The target is the G-type lectin S-receptor-like serine/threonine-protein kinase SD3-1 of Arabidopsis thaliana.

Target sequence: EIQLGSKLVVGENTLWVSNNGDFALGFFNPPGLLNRFSIGIWFNSNSIPYDQRKVVWVAGAGVVVSDNSSYFELTRNGELVLFDSLLGVPVWNSKTNRFSVSSALLRDDGNLVLLKDREEIVWQSFG

Starting antibody Fv, numbered sequentially along each chain: VH: QVQLQESGPGLVKPSQTLSLTCSFSGGSISSGDYYVGWIRQPSGKGLEWLAHIYYSGSTSYNPSLKSRLTISKDTSKNQVSLKITSVTAADTAVYFCARVRYDFWSGYSSMDVWGQGTLVTVSS VL: DIQMTQSTSSLSASVGDRVTITCRASQDISNYLSWYQQKPGKAVKLLIYDASNLETGVPSRFSGSGSGTDYTLTISSLQQEDFATYFCQQYDNLPLTFGQGTKLEIK

Backbone model:
């Protein structure tokens, strides 16, 4: 379970992982782009062959950030924010600051959800 | 058109440090789409991957030589360097640098542009 | 380490022949395999990546196939310029490793 204030940074080797390990959320380079990074969810299991490393969801329909210090954060206000540290601006957010988000969860089906009271889904990556 | 050229000392005495440089033209070493790698080939033998470096400065080394290898970059000169300490006759080889296409899905990929290679002989 | 084996060190063939070169990995490499062409005095040239994908600018007479541990490079109609040494290389895991090479010579 992902706590408020949790952050992924482009230059770090960290992921948010589902409980069974089958899915990961992290930064990737879109093909053919120089110094561009997107947030995505992909298949992530030692039992998954090469084609299950396919990205199944991308934040903001593929918006990108441009350097190693850029980050993706579940803010203490309950928003998912993709922030471009080179440009000094957010490039995408979940718009959930008024939803009383208490945590996030990357579910074993690959759906990233934001939870109220650790149980009520108030936002999800896959609708 | 991207081209790579290796340069090195030709002859090195045992126990010394071998220093190699890879120079890029027609492209930049500061690309997130590519790594730069070093590969060697002893006479009449197969190719051996040594190390690679990403534009961010992240490095990977062949574990069999890791303690003796240092790869570094100089973006202002558009160059990548490899050092091998404490060389022996076993380090005699043709040394290549190559551009390694980054594939997020595999984490590693193929070497799509190679230099022509530079021979280094370790002999007393 | 993943060992790559090219069991044939040299082949003789004539222009126009169909040629097949094989490569075996010591474990499943999930098609993370490239083929290279090496000629004396020339830069090594990438031919095939991901087992079967033709690199841009490489003639269509070259093709790759295989899966798991067994992979094949095929030249459908050999040309004079194709006489060279061919290497496979896996990139499923570090260290990156290469086959020993297969030298293709004029018959």
């Amino acid at each position: 379970e992902i706590q408020l204030g949790s952050k992924l940074v482009v230059g770090e080797n960290t992921l948010w992982v589902s409980n069974n390990g089958d899915f990961a959320l992290g930064f990737f380079n879109p093909p053919g782009l120089l110094n561009r990074f997107s947030i995505g969810i992909w298949f992530n299991s030692n039992s998954i062959p090469y084609d299950q490393r396919k990205v199944v969801w991308v934040a903001g329909a593929g918006v990108v950030v441009s350097d190693n210090s850029s980050y993706f954060e579940l803010t203490r206000n309950g928003e998912l924010v993709l922030f471009d540290s080179l440009l000094g601006v957010p490039v995408w957010n979940s718009k959930t600051n008024r939803f009383s988000v208490s945590s996030a969860l990357l579910r074993d089906d690959g759906n990233l959800v934001l939870l109220k009271d650790r149980e009520e889904i108030v936002w999800q990556s896959f609708g | 058109q991207v081209q790579l050229q290796e340069s090195g000392p030709g002859l090195v005495k045992p126990s010394q440090t071998l220093s190699l440089t890879c120079s890029f033209s027609g492209g930049s070493i500061s690309s997130g789409d590519y790594y730069v790698g070093w590969i060697r080939q002893p006479s009449g033998k197969g190719l051996e991957w040594l190390a690679h470096i990403y534009y961010s400065g992240s490095t990977s080394y062949n574990p069999s030589l890791k303690s003796r290898l240092t790869i570094s970059k100089d973006t202002s000169k558009n160059q990548v360097s490899l050092k091998i300490t404490s060389v022996t006759a076993a380090d005699t080889a043709v040394y290549f640098c190559a551009r390694v296409r980054y594939d997020f899905w595999s984490g590693y990929s193929s070497m799509d542009v190679w230099g022509q290679g530079t021979l280094v002989t370790v002999s007393s | 380490d993943i060992q790559m084996t090219q069991s044939t060190s040299s082949l003789s063939a004539s222009v126009g022949d169909r040629v097949t070169i094989t490569c075996r990995a010591s474990q499943d490499i999930s098609n993370y395999l490239s083929w290279y062409q090496q000629k004396p005095g020339k830069a090594v040239k990438l031919l095939i990546y991901d087992a079967s994908n033709l690199e841009t600018g490489v003639p269509s007479r070259f093709s790759g196939s295989g899966s798991g541990t067994d992979y094949t490079l095929t030249i459908s109609s050999l040309q004079q310029e194709d006489f060279a040494t061919y290497f496979c290389q896996q990139y499923d895991n570090l260290p990156l490793t290469f086959g020993q090479g297969t030298k293709l010579e004029i018959k």

All structures here, and all judgments of whether a mutation strengthens, weakens or preserves binding, are computed rather than measured.

## Step 1: CDR-H1 and H3

Together, VH Asp33Gly, Val100Asp and Arg101Leu leave predicted affinity as poor as that of the starting design. Neither antibody adopts a reliable pose, so there are no contacts to compare. The starting design remains the parent sequence, the best so far and the basis for the next step.

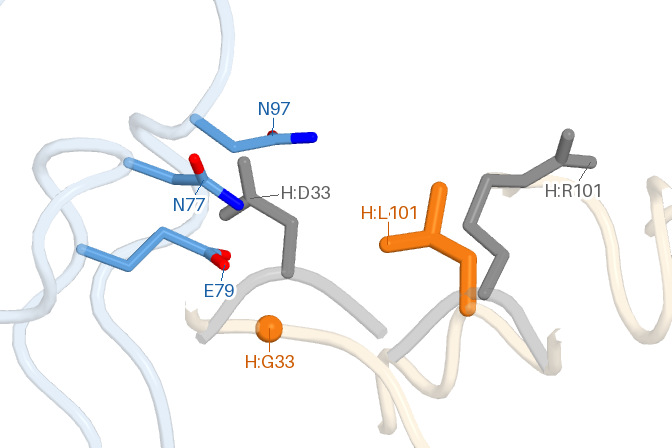
VH Asp33Gly and Arg101Leu (old side chains gray, new orange) appear with target Asn77, Glu79 and Asn97 (blue), the old binder overlaid on the new pose. Only one of the repeated predictions is pictured each time, with dashes for its possible hydrogen bonds; the description keeps to bonds found in a majority of the models.

## Step 2: CDR-H1 and the H3 aromatics

The variant assessed here carries VH Asp33Gly, Phe104Trp and Trp105Phe, and its predicted binding is as weak as the parent's. Removing a charge and exchanging the two rings yields no dependable placement, so the parent stays.

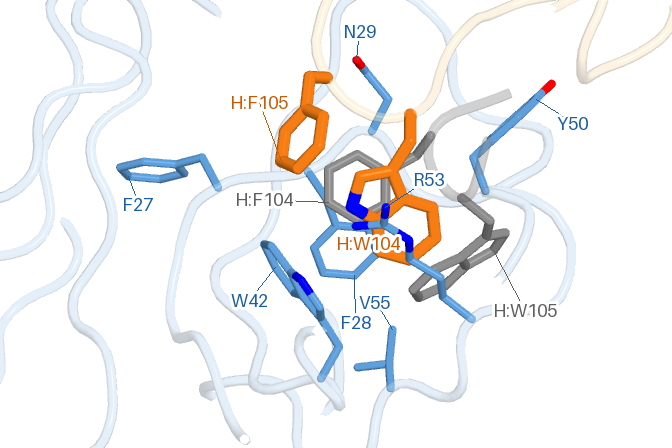
VH Phe104Trp and Trp105Phe appear with target Phe27, Phe28, Asn29, Trp42 and Tyr50.

## Step 3: CDR-H3 and L1

The binder with VH Tyr102Leu, Trp105Asp and Ser106Asp plus VL Asn31Met and Tyr32Phe is expected to bind as poorly as the parent sequence. With this more acidic, less aromatic H3 loop, the pose remains uncertain, and the set is dropped.

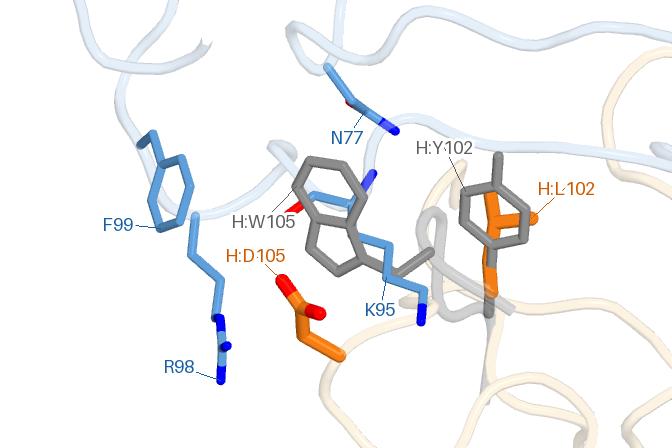
VH Trp105Asp and Tyr102Leu appear with target Lys95, Arg98 and Phe99, the old binder superimposed.

## Step 4: VH 32, 109 and 110

The set VH Gly32Arg, Ser109Tyr and Ser110Pro matches the parent's poor predicted standing. Again there is no trustworthy interface to interpret, and nothing is kept.

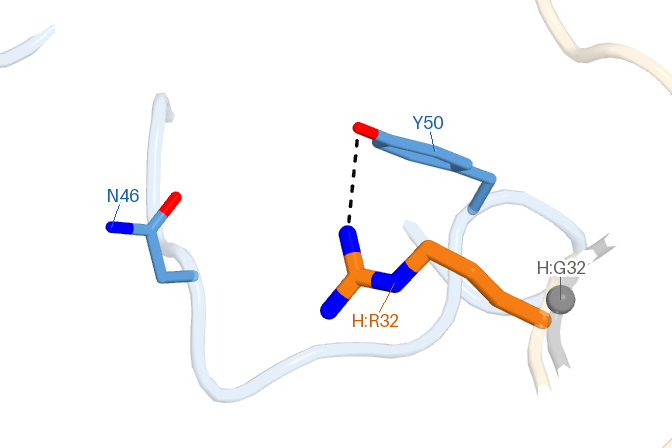
VH Gly32Arg appears with target Asn46 and Tyr50, the old binder superimposed.

## Step 5: All three VH loops

Introducing VH Gly32Gln, Tyr55Trp, Trp105Gln and Ser106Trp does not alter the poor predicted affinity. The pose is still unresolved with tryptophan at these new positions, and the parent stays.

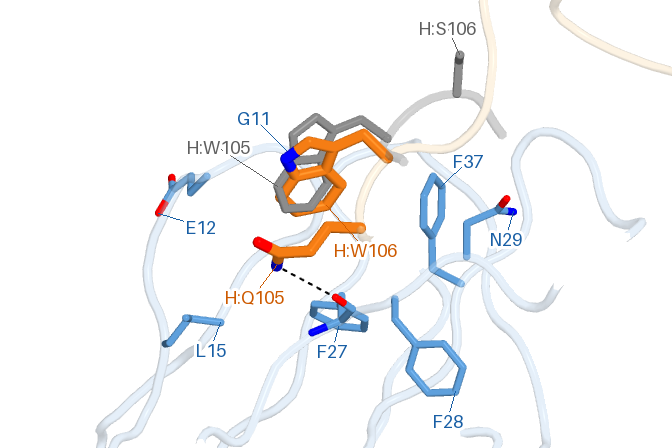
VH Trp105Gln and Ser106Trp appear with target Leu15, Phe27, Phe28 and Phe37, the old binder superimposed.

## Step 6: VH glycine and aromatics

This variant combines VH Asp33Gly, His52Tyr, Ser60Tyr, Phe104Trp and Trp105Phe, and its predicted binding is stronger than the parent's. It becomes the parent sequence.

A credible pose now emerges. VH Trp104 nestles against target Phe28, Trp42, Tyr50, Asp51 and Val55, and shares a main-chain hydrogen bond with target Asn29. VH Phe105 lies against target Asn13, Trp42 and Tyr50. Large rings plausibly suit this patch because they bury its nonpolar surface. VH Tyr60 hydrogen-bonds to the backbone of target Pro31 and rests on target Gly32, while VH Gly33 and Tyr52 only graze target Asp51 and Leu34, respectively.

Step 2 lacks only the two tyrosines, so one or both matter here, perhaps in concert with the other mutations.

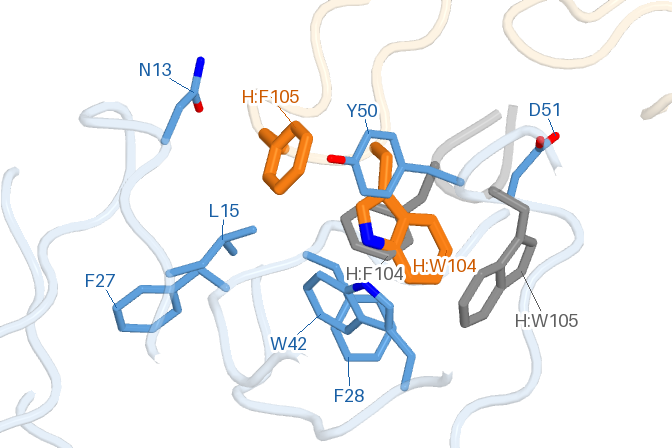
VH Phe104Trp and Trp105Phe appear with target Asn13, Phe28, Trp42, Tyr50 and Asp51.

## Step 7: CDR-H1, H3 and L3

With VH Gly27Phe, VH Ser106Arg and VL Leu94Tyr, the binder is expected to bind about as avidly as the parent, which is retained. VH Ser106 only brushes target Phe37, whereas arginine lies against it and forms a salt bridge with target Asp67. VL 94 contacts target Leu34 as either residue, and VH 27 makes no lasting contact. The pose shifts, and VH Tyr54 and Tyr55 lose interactions with target Asp51, possibly cancelling the gains.

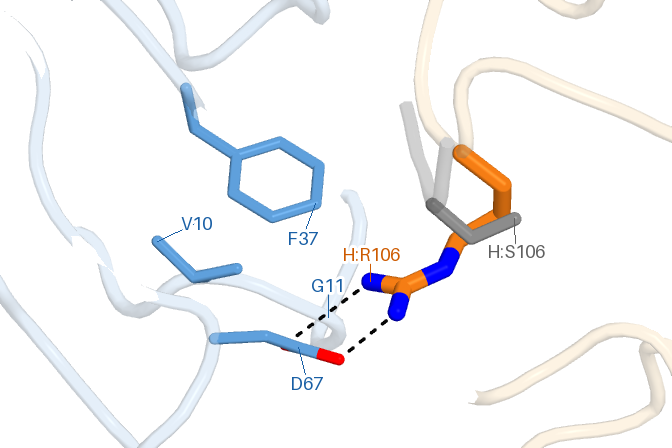
VH Ser106Arg appears with target Val10, Gly11, Phe37 and Asp67.

## Step 8: CDR-H2, H3 and L3

The set VH Ser58Ile, VH Ser106Arg and VL Leu94Tyr roughly matches the parent in predicted binding and is not kept. The same salt bridge forms, VL Tyr94 reaches target Asn35 as well as Leu34, and VH Ile58 grazes target Gly32. Once more the pose shifts and contacts with target Asp51 are lost, suggesting a similar trade.

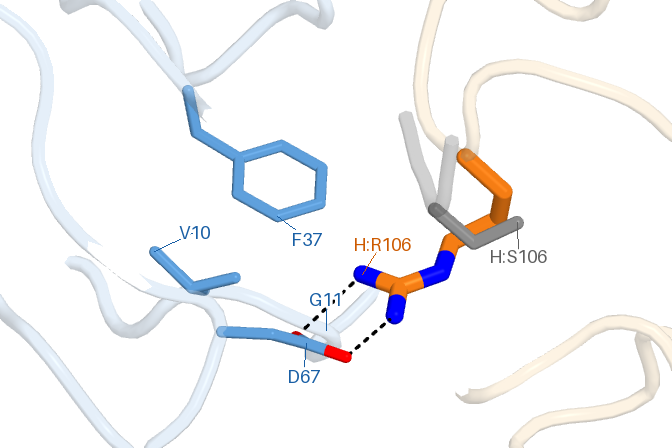
VH Ser106Arg is drawn with target Val10, Gly11, Phe37 and Asp67.

## Step 9: VH 58

Alone, VH Ser58Ile leaves predicted affinity essentially unaltered. Neither serine nor isoleucine steadily touches the target, and contacts elsewhere are both gained and lost. The parent stays.

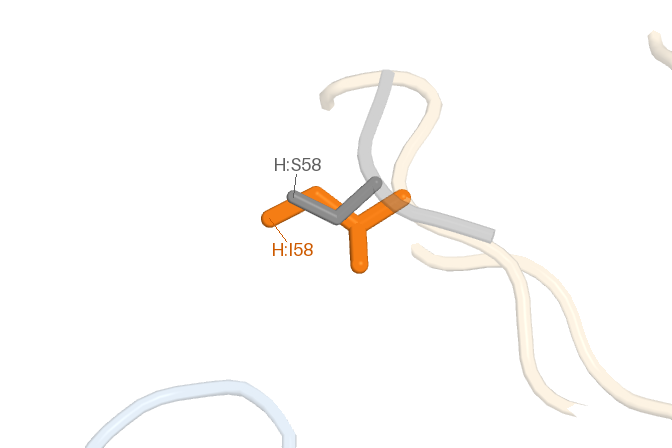
VH Ser58Ile appears with no target residue near enough to draw.

## Step 10: CDR-H3 and L3

The variant under assessment has VH Ser106Arg, VH Ser110Gly and VL Leu94Tyr, and its predicted binding is far stronger than the parent's. All three are carried forward.

VH Arg106 replaces serine's faint contact at target Phe37 with packing and a hydrogen bond to the backbone of target Gly11. VL Tyr94 keeps the contact with target Leu34 and also meets target Gly32, hydrogen-bonding to its backbone as a leucine side chain cannot. VH 110 has no steady contact before or after, yet glycine is what steps 7 and 8 lack. It may let H3 adopt a more suitable shape, although no variant isolates it.

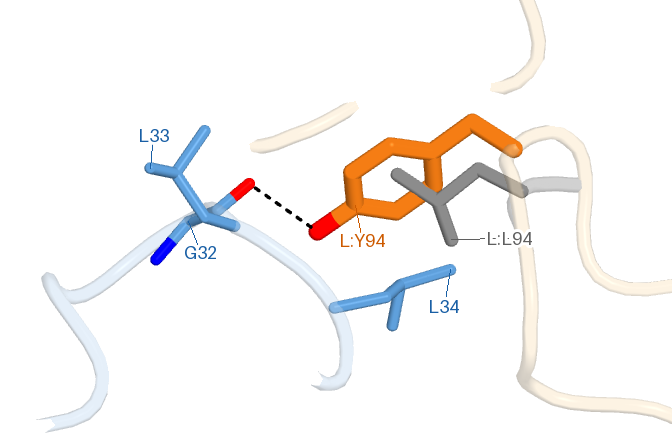
VL Leu94Tyr appears with target Gly32, Leu33 and Leu34.

## Step 11: VH 29 and 31

The binder with VH Ile29Leu and Ser31Thr is expected to bind about as avidly as the parent sequence. Both mutations are conservative, and neither position engages the target steadily before or after. Neither is kept.

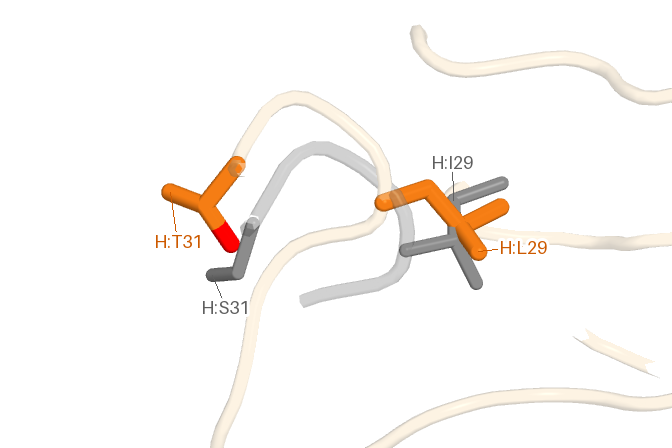
VH Ile29Leu and Ser31Thr appear with no target residue in drawing range.

## Step 12: VH 33

VH Gly33Tyr is predicted to underperform the parent and is discarded. Glycine just reaches target Asp51, while tyrosine presses against target Pro49 and Asp51. However, VH Phe105 loses target Asn13 and Leu15, and VL Tyr94 loses its packing with target Gly32. The added bulk may disturb the fit elsewhere.

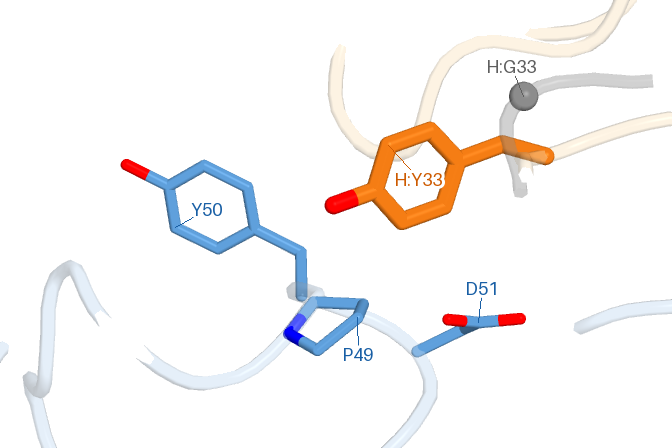
VH Gly33Tyr appears with target Pro49, Tyr50 and Asp51.

## Step 13: VH 60 and 110

Together, VH Tyr60Asn and Gly110Ala sharply decrease predicted affinity, and the parent stays. VH Asn60 exchanges tyrosine's packing against target Gly32 for a hydrogen bond to that residue's backbone, and VH Phe105 loses target Leu15. VH 110 still has no steady contact. These modest differences hardly explain so large a drop. A need for glycine's backbone freedom would fit step 10, but the two mutations are not separated.

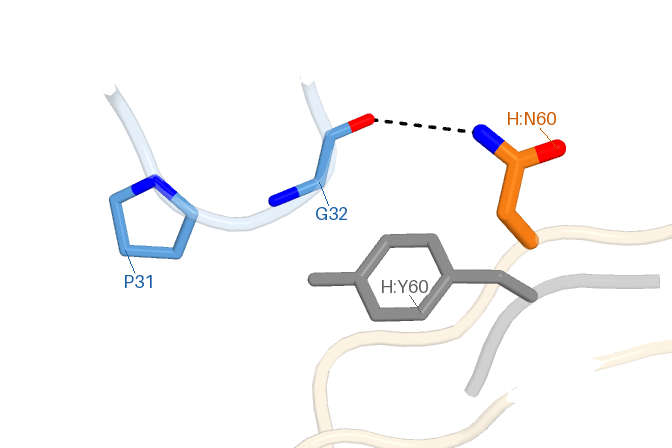
VH Tyr60Asn appears with target Pro31 and Gly32.

## Step 14: CDR-H2 and L3

Here the variant pairs VH Ser58Ile with VL Asp92Asn, and its predicted binding is stronger than the parent's. Both are kept. VL 92 gives up a salt bridge and a backbone hydrogen bond to target Arg36 and instead hydrogen-bonds to target Asn35, as VL Tyr32 now does too. VH 58 still makes no steady contact. Since isoleucine is neutral in step 9, albeit in an earlier parent, the amide is the likelier contributor. A salt bridge is not automatically the better interaction.

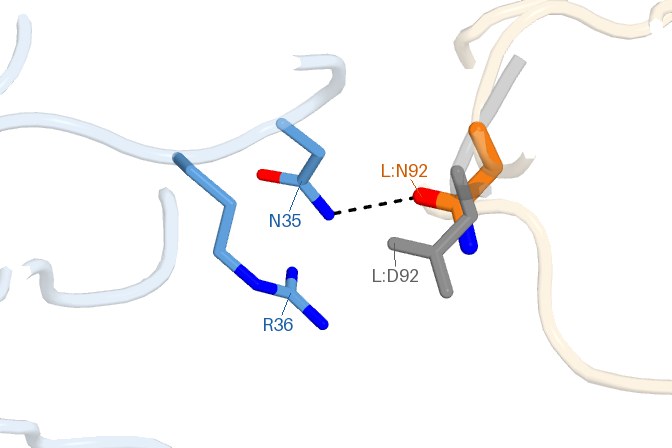
VL Asp92Asn appears with target Asn35 and Arg36.

## Step 15: VH 31 and 60

With VH Ser31Thr and Tyr60Ser, the binder is expected to bind slightly more avidly, and it becomes the parent sequence. VH Ser60 loses tyrosine's hydrogen bond to the backbone of target Pro31 and only skims target Gly32. VH Ile58 now settles against target Pro31, perhaps compensating. VH 31 has no steady contact as either residue.

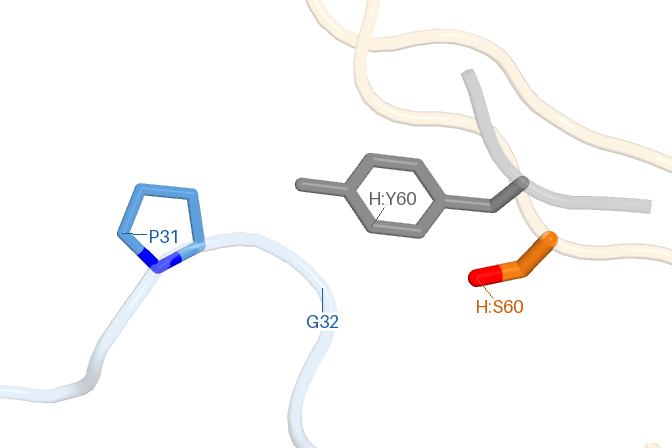
VH Tyr60Ser appears with target Pro31 and Gly32.

## Step 16: VL 32

VL Tyr32Asn falls short of the parent in predicted binding and is dropped. Tyrosine packs against and hydrogen-bonds to both target Asn35 and Asp67, whereas the shorter asparagine reaches only the former. VL Asn92 also loses its bond to target Asn35, suggesting that the ring supports this polar network.

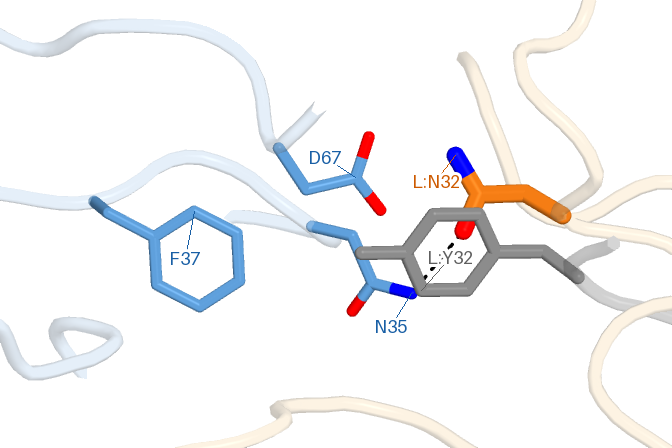
VL Tyr32Asn appears with target Asn35, Phe37 and Asp67.

## Step 17: VH 102 and 105

Combining VH Tyr102Phe and Phe105Met greatly decreases predicted affinity, so the parent stays. Without its hydroxyl, VH 102 still touches target Asn29 but loses the hydrogen bond to its backbone, along with packing against target Pro31 and Asp51. VH Met105 retains target Asn13 and Trp42 but trades Tyr50 for Leu15. Either mutation, or both, could account for the decline.

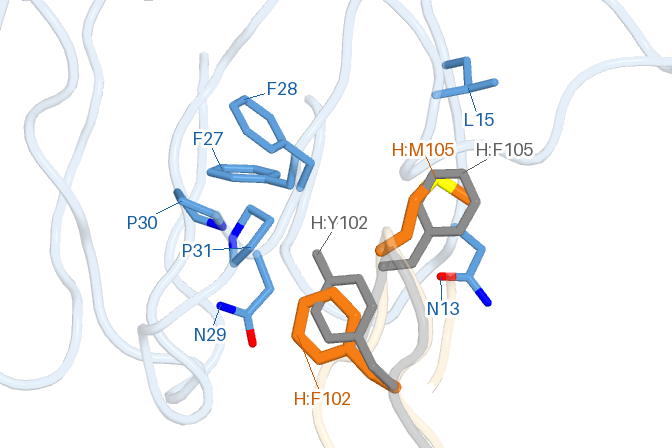
VH Tyr102Phe and Phe105Met appear with target Asn13, Leu15, Asn29 and Pro31.

## The resulting design

The best design comes from step 15, and its predicted binding is far stronger than that of the start: VH: QVQLQESGPGLVKPSQTLSLTCSFSGGSISTGGYYVGWIRQPSGKGLEWLAYIYYSGITSYNPSLKSRLTISKDTSKNQVSLKITSVTAADTAVYFCARVRYDWFRGYSGMDVWGQGTLVTVSS VL: DIQMTQSTSSLSASVGDRVTITCRASQDISNYLSWYQQKPGKAVKLLIYDASNLETGVPSRFSGSGSGTDYTLTISSLQQEDFATYFCQQYNNYPLTFGQGTKLEIK

It carries VH Ser31Thr, Asp33Gly, His52Tyr, Ser58Ile, Phe104Trp, Trp105Phe, Ser106Arg and Ser110Gly, with VL Asp92Asn and Leu94Tyr. VH 60 is serine again.

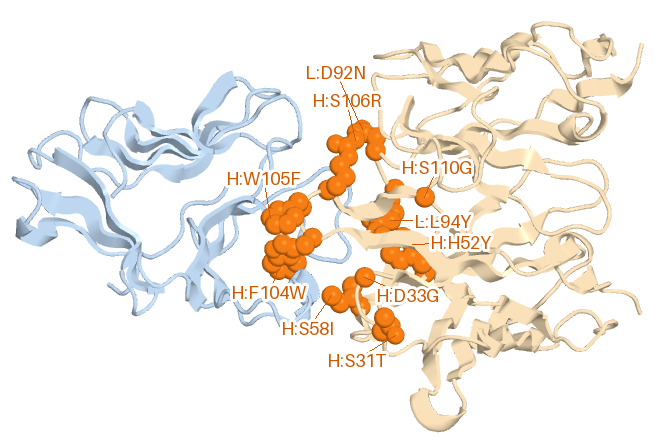
The final complex shows the target in pale blue, the binder in pale orange and side chains that differ from the start as orange spheres.

The predictions favor an aromatic H3 loop, with VH Trp104 and Phe105 covering the patch around target Trp42 and Tyr50, and VH Tyr102 offering a hydroxyl to the backbone of target Asn29. Along the target's Pro31 to Leu34 loop, they favor tyrosines that bond to the backbone (VH Tyr35, VL Tyr94) and nonpolar surfaces for packing (VH Ile58, VH Tyr108). Polar partners complete the modelled interface: VH Tyr54 for target Asp51, VL Tyr32 and Asn92 for target Asn35, and VL Tyr32 and VH Arg106 for target Asp67.

They also favor glycine at VH 33 and, less directly, at VH 110. They argue against bulk at VH 33, a short side chain at VL 32, pairing VH Asn60 with Ala110, and removing the VH 102 hydroxyl together with the VH 105 ring.